The target is a bacterial glycoside hydrolase family 19 catalytic domain-containing protein.

Its sequence: MSKINRKFFFDVVRNQLFNGKLSQQQIQGMTRILDRWENHHLMDDDRWLAYMLATAYHETDKKMWPIEEYGKGKGKPYGVPDPQTKKVYYGRGLVQITWKHNYEKLGKALGVDLVNNPDLALDLNISIRIMFYGMINGSFTGKKLGDYFNAAKEDWINARRIINALDKANIIADHAKKFYSAISYTTG

The starting minibinder: MKKELLKKFKEAKKILKEYADKSGYFKSLYEYYLYVEKTGDFSEETLKIAIKEFEKYYNNIDDFLGN

The two are predicted to dock like this:
Amino acid sequence: MSKINRKFFFDVVRNQLFNGKLSQQQIQGMTRILDRWENHHLMDDDRWLAYMLATAYHETDKKMWPIEEYGKGKGKPYGVPDPQTKKVYYGRGLVQITWKHNYEKLGKALGVDLVNNPDLALDLNISIRIMFYGMINGSFTGKKLGDYFNAAKEDWINARRIINALDKANIIADHAKKFYSAISYTTG
Amino acid sequence: MKKELLKKFKEAKKILKEYADKSGYFKSLYEYYLYVEKTGDFSEETLKIAIKEFEKYYNNIDDFLGN
């Protein structure tokens, strides 16, 4: 029954990560992520939440809302139209999911036809589900939150491998630690 | 046109074909390599991008495949 102290959370992240100002969209996006965290029975490691928030922060250019990749995949290998679906599987959502195989894998896991309807990855609820499912189950790279944050391990740097290689690993780790410092609970 | 880049592209393509049935990522990248060949777009920029994507996970392939 513990609930995240939303006032404290937003006060801390506003100052530490958002240069003193939060838009309504940023507040709403983070609120929905926190809501899902509180309703998930298997999630009791706040480092997981912190790292997911930091991933969304980095991947959305701090917007904390599902966005389309700038340029819509132009010049990228995953930016070529698929010969069967005619769709392009460029970056979409809180974690900037790319490649047809990821859209297919996450679509099957969530029961949403992302392969034929990739723009559904821009829906806030679906985007949050992609982030939680994909990062918890290792859908993107085979590496998952539990590999880096458990009773024996706390690896903020290598957790970047959940989404990508180690590109920007240090700065995302720094952001994740700041999110982690913002997580506290109200008394019941 | 860099001869080394084209050599790396051809070598990577062979490896991608081998792993295409084992990994959705390598299957998707293999299809991109076939697209580059079909269009004939062998610019230095295209080859560098294709090789960079191949090396992103191939250098740590056991970790990526979960071995």

Every structure and every change in binding here is predicted by computation, not measured.

Our first design changes the binder's tyrosine 25 to phenylalanine, asparagine 60 to aspartate and aspartate 63 to proline. This variant is predicted to lose affinity. Tyr25 rests against the target's Trp99 and His101, while the other two, in a loop, only graze the surface. The variant has no reliable placement, so the cause is unclear, and the starting design remains the current lead.

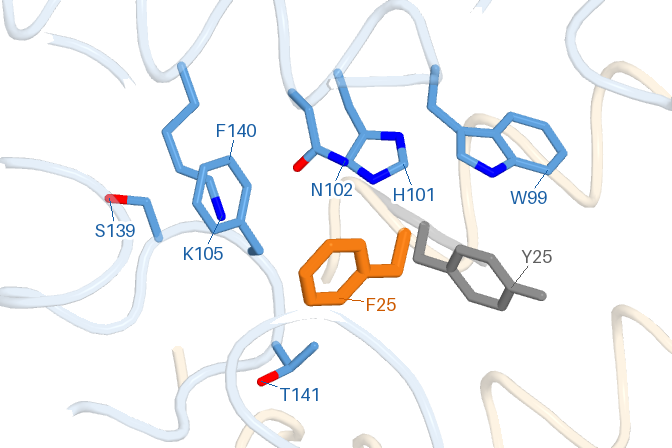
Tyrosine 25 to phenylalanine near the target's Trp99 and His101, with the old side chain gray, the new one orange and target residues blue. Here and below, any dashes link polar atoms that lie close in one sampled model; some don't hold up in repeat predictions, and the text doesn't count them.

Next come glycine 24 to aspartate, tyrosine 25 to glycine and glutamate 53 to glutamine. With these in place, the binder is expected to hold far more loosely. In the current lead, Gly24's backbone hydrogen-bonds to the target's His101, and Glu53, in helix 3, lies against the target's Pro77 and Trp99. Losing the Tyr25 ring may hurt, but we cannot separate the three effects.

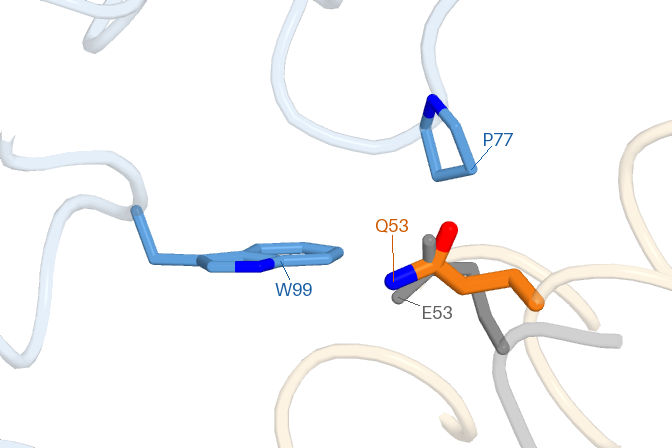
Glutamate 53 to glutamine, beside the target's Pro77 and Trp99.

Changing leucine 29 to tryptophan, tyrosine 35 to leucine and lysine 56 to leucine is strongly unfavorable for predicted binding. Leu29 only brushes the target's Trp99, Tyr35 meets its Val80, and Lys56 hydrogen-bonds to its Asn164. Leucine's side chain cannot make that bond, which is one possible cost.

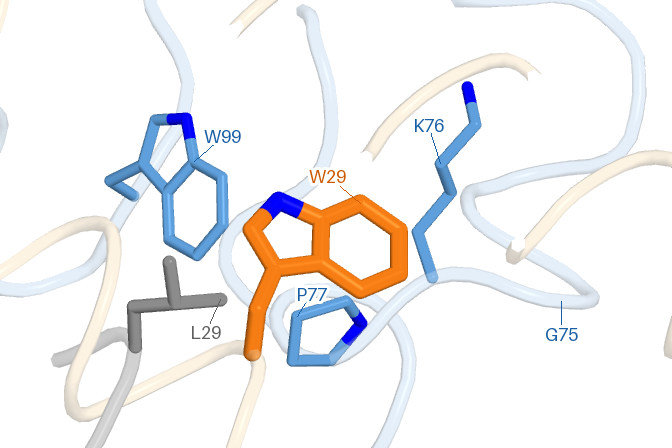
Leucine 29 to tryptophan, near the target's Pro77 and Trp99.

The variant with tyrosine 32 to isoleucine alone is predicted to lose affinity. From helix 2, Tyr32 covers the target's Pro77 and Val80. Aromatic rings stack well on proline, and a shorter, branched side chain probably covers this loop less well.

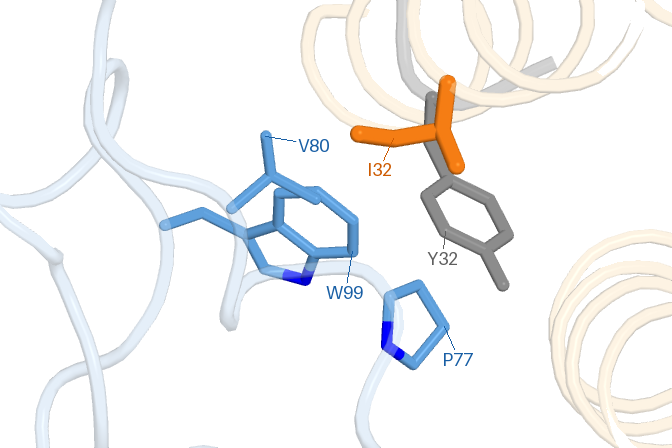
Tyrosine 32 to isoleucine, beside the target's Pro77 and Val80.

Once we change tyrosine 25 to histidine, tyrosine 32 to leucine and lysine 56 to methionine, modelled binding is much looser. This alters the binder's partners for the target's Trp99, Pro77 and Asn164 all at once. No trustworthy complex emerges, and we cannot blame any one change.

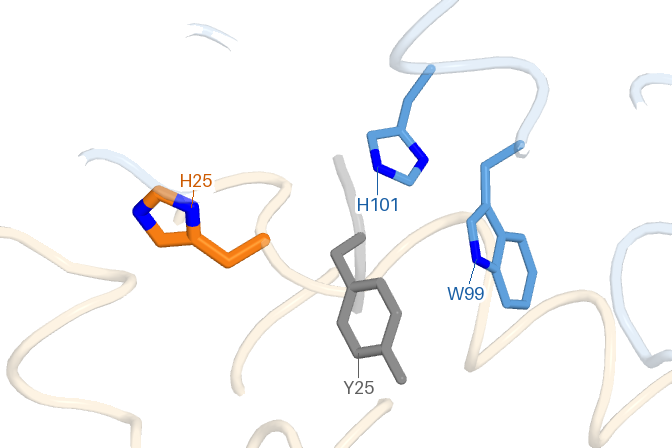
Tyrosine 25 to histidine, overlaid on the earlier pose by the target's Trp99 and His101.

Combining leucine 29 to methionine, lysine 56 to valine and phenylalanine 64 to asparagine is computed to be highly unfavorable. The binder gives up both the amine that bonds to the target's Asn164 and the ring that leans on its Thr141. Either loss could matter.

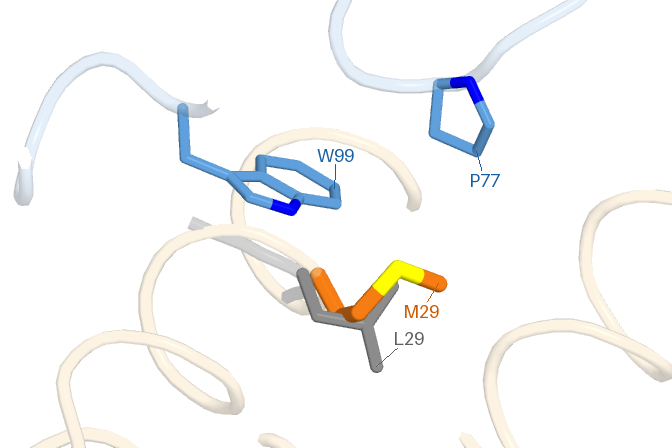
Leucine 29 to methionine, near the target's Pro77 and Trp99.

Now take leucine 29 to tyrosine, tyrosine 35 to valine and isoleucine 49 to leucine. This design is expected to lose affinity. Tyr35 and Ile49 touch the target's Val80 and Pro77, respectively. Their replacements are hydrophobic too, so shape may matter here, though the added bulk at 29 could also be responsible.

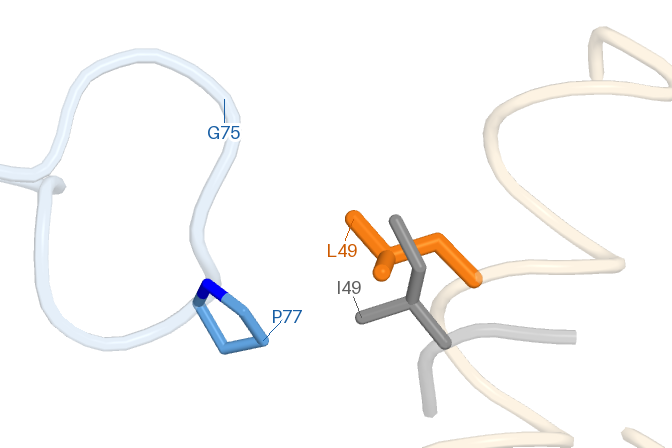
Isoleucine 49 to leucine, beside the target's Gly75 and Pro77.

With isoleucine 49 to arginine by itself, the binder is predicted to bind far more loosely. A compact hydrocarbon against the target's Pro77 becomes a long, charged side chain, which probably suits that nonpolar ring poorly.

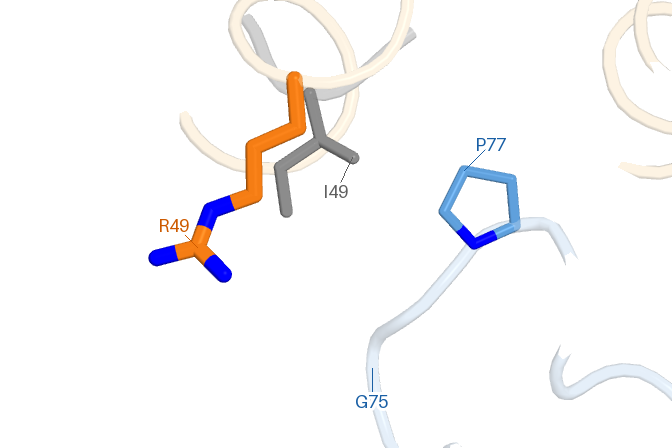
Isoleucine 49 to arginine, overlaid on the earlier pose by the target's Gly75 and Pro77.

Tyrosine 25 to histidine, by itself, is strongly favorable for predicted binding, and this design becomes the current lead. Where tyrosine lay against the target's Trp99 and His101, histidine stays against His101 and hydrogen-bonds to both it and the neighboring Asn102. Its small ring can donate and accept hydrogen bonds, which seems to suit this polar patch of helix.

Elsewhere, the binder's Asn60 gains a hydrogen bond to the target's Arg161, while Asp63 and Asn67 settle against the target's Thr141 and Phe140. Notice that this same histidine appeared in an earlier losing design, which points to its companions at 32 and 56 as the trouble there.

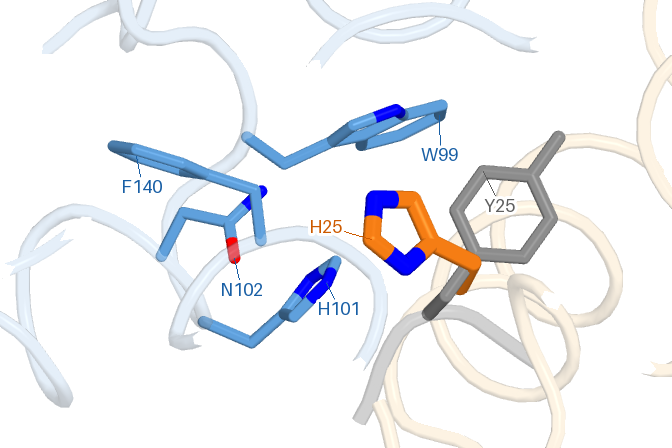
Tyrosine 25 to histidine, among the target's Trp99, His101, Asn102 and Phe140.

Built on that design, the lysine 56 to histidine variant is predicted to lose a great deal of affinity. Lys56 hydrogen-bonds to the target's Asn164. Histidine is polar as well, but shorter and stiffer, and may not reach.

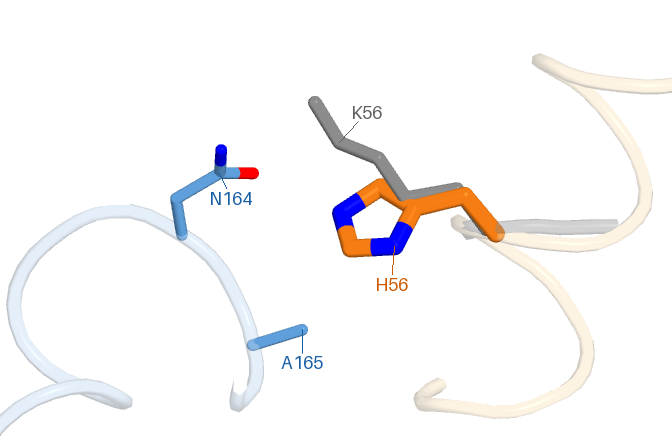
Lysine 56 to histidine, overlaid on the earlier pose by the target's Asn164 and Ala165.

Once we change histidine 25 to glycine, tyrosine 35 to arginine and asparagine 67 to arginine, the computed grip is far looser. Glycine removes the ring that engages the target's His101 and Asn102, and Arg35 puts a charge where tyrosine met its Val80. Asn67, which hydrogen-bonds to the target's backbone at Thr141 and Gly142, goes too. All three may contribute.

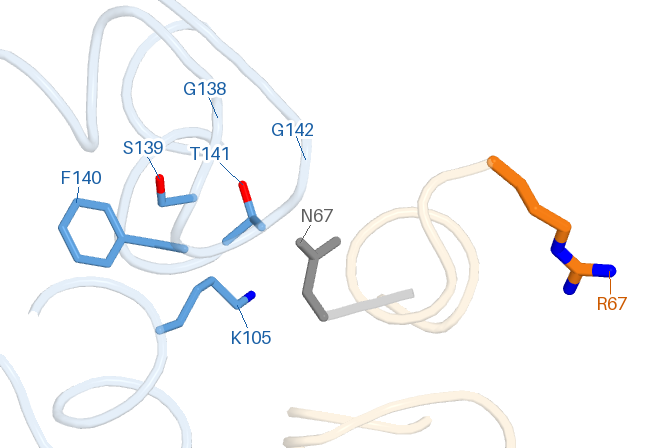
Asparagine 67 to arginine, overlaid on the earlier pose by the target's Phe140, Thr141 and Gly142.

Leucine 29 to phenylalanine is very unfavorable for modelled binding. In the current lead, Leu29 nestles against the target's Pro77 and Trp99. Both side chains are hydrophobic, so the likely problem is fitting a larger, rigid ring into that space.

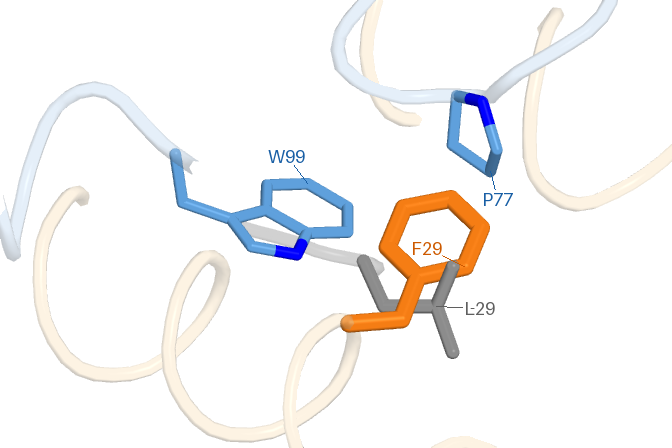
Leucine 29 to phenylalanine, beside the target's Pro77 and Trp99.

The tyrosine 32 to glycine variant is expected to lose affinity sharply. No side chain remains to cover the target's Pro77 and Val80, and glycine may also loosen helix 2. Together with the isoleucine result, this suggests that the ring matters.

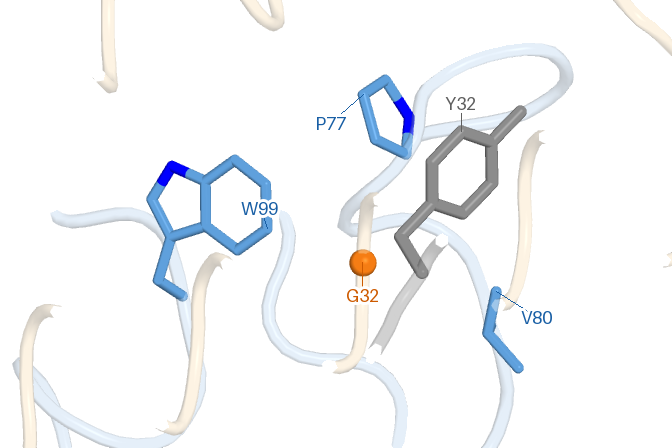
Tyrosine 32 to glycine, near the target's Pro77 and Val80.

After changing glycine 24 to tyrosine, we get much looser predicted binding. Gly24 comes close enough for its backbone to hydrogen-bond to the target's His101, and a bulky ring probably obstructs that approach.

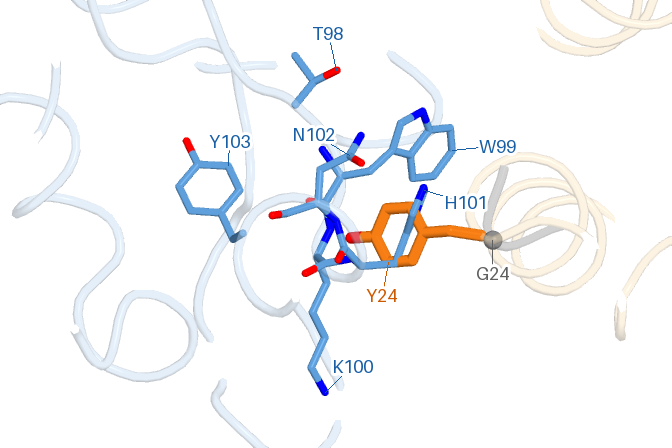
Glycine 24 to tyrosine, overlaid on the earlier pose by the target's Trp99, Lys100 and His101.

Together, glycine 24 to serine, histidine 25 to glutamine and aspartate 63 to tryptophan are computed to be strongly unfavorable. In the current lead, Asp63 forms salt bridges with the target's Lys143 and Arg161, which tryptophan cannot do. The other two changes alter partners of the target's His101, so the lost charge is only one candidate.

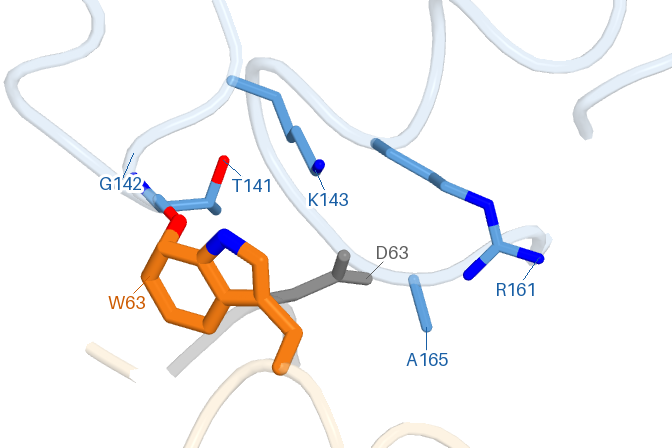
Aspartate 63 to tryptophan, near the target's Thr141, Lys143 and Arg161.

The asparagine 67 to leucine variant is predicted to lose affinity. Asparagine sits against the target's Phe140 and Thr141 and bonds to the backbone of that loop, whereas leucine makes only a hydrogen bond from its own backbone to the target's Lys143. His25 also loses a bond to the target's His101, and Asp63 leaves its Thr141. The amide seems to help anchor the binder's tail.

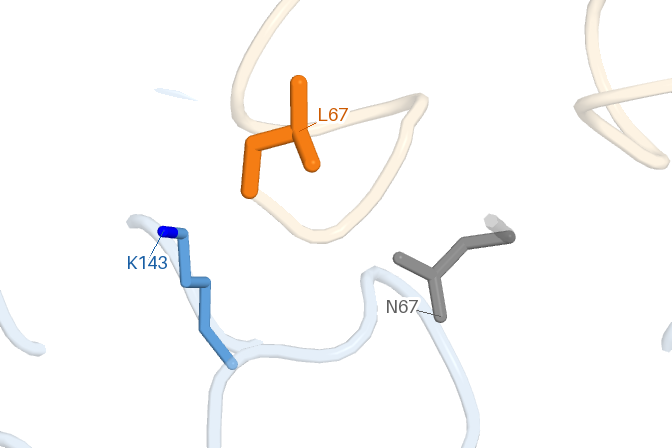
Asparagine 67 to leucine near the target's Lys143, with the old binder overlaid on the new pose.

Once we change histidine 25 to tyrosine, lysine 52 to glutamate and glutamate 53 to phenylalanine, the binder is predicted to bind more tightly, and all three are kept. Glu53 touched only the target's Pro77, while Phe53 meets Pro77, Tyr78 and Trp99, a cluster of rings well suited to an aromatic partner. Position 52 makes no lasting contact before or after.

The restored Tyr25 now lies against the target's Trp99, His101 and Phe140, and hydrogen-bonds to its Asn102 and the backbone of its Phe140. Asn67 adds backbone bonds to the target's His101 and Lys105, although Asn60 loses its bond to the target's Arg161. Phe53 is a tempting explanation, but no design isolates it. The return of tyrosine suggests that the value of a residue depends on the rest of the interface.

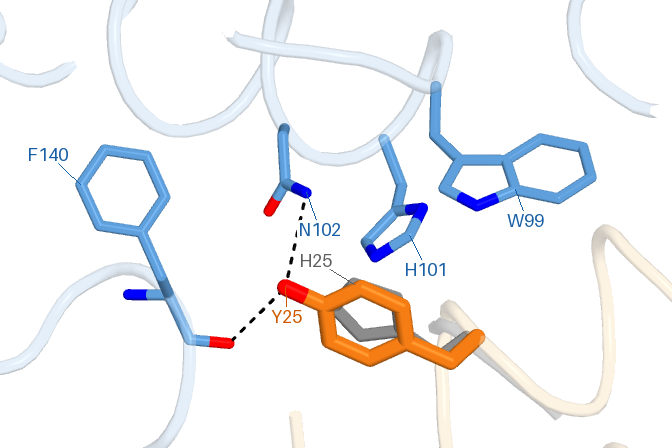
Histidine 25 to tyrosine, among the target's Trp99, His101, Asn102 and Phe140.

That last design is the best overall, with a confidently modelled interface and far better predicted binding than the start. Because position 25 has reverted, only two differences remain: lysine 52 to glutamate and glutamate 53 to phenylalanine.

Its sequence: MKKELLKKFKEAKKILKEYADKSGYFKSLYEYYLYVEKTGDFSEETLKIAIEFFEKYYNNIDDFLGN

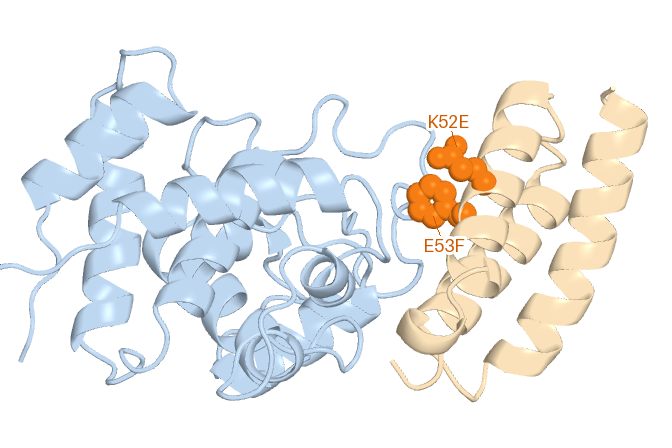
The final complex, with the target pale blue, the binder pale orange and the side chains that differ from the start as orange spheres.

So what does this target want? The predictions favor a fitted hydrophobic face over its Pro77, Tyr78, Val80 and Trp99, built from aromatic rings at binder positions 32, 35 and 53, leucine at 29 and isoleucine at 49. Beside the target's His101 and Asn102, they favor a hydrogen-bonding ring at binder position 25, histidine or tyrosine depending on context. The binder's Ser28 and Tyr57 add hydrogen bonds nearby, though neither is ever varied. In the binder's tail, the favored design has an acidic Asp63 facing the target's Lys143 and Arg161, and the amide of Asn67 against the target's backbone at Thr141 and Gly142.

The predictions argue against bulk at binder position 24, an aromatic ring at 29, removing the ring at 32, arginine at 49 and leucine at 67. They also favor keeping Lys56: although it is not among the final contacts, every design that replaces it fares far worse.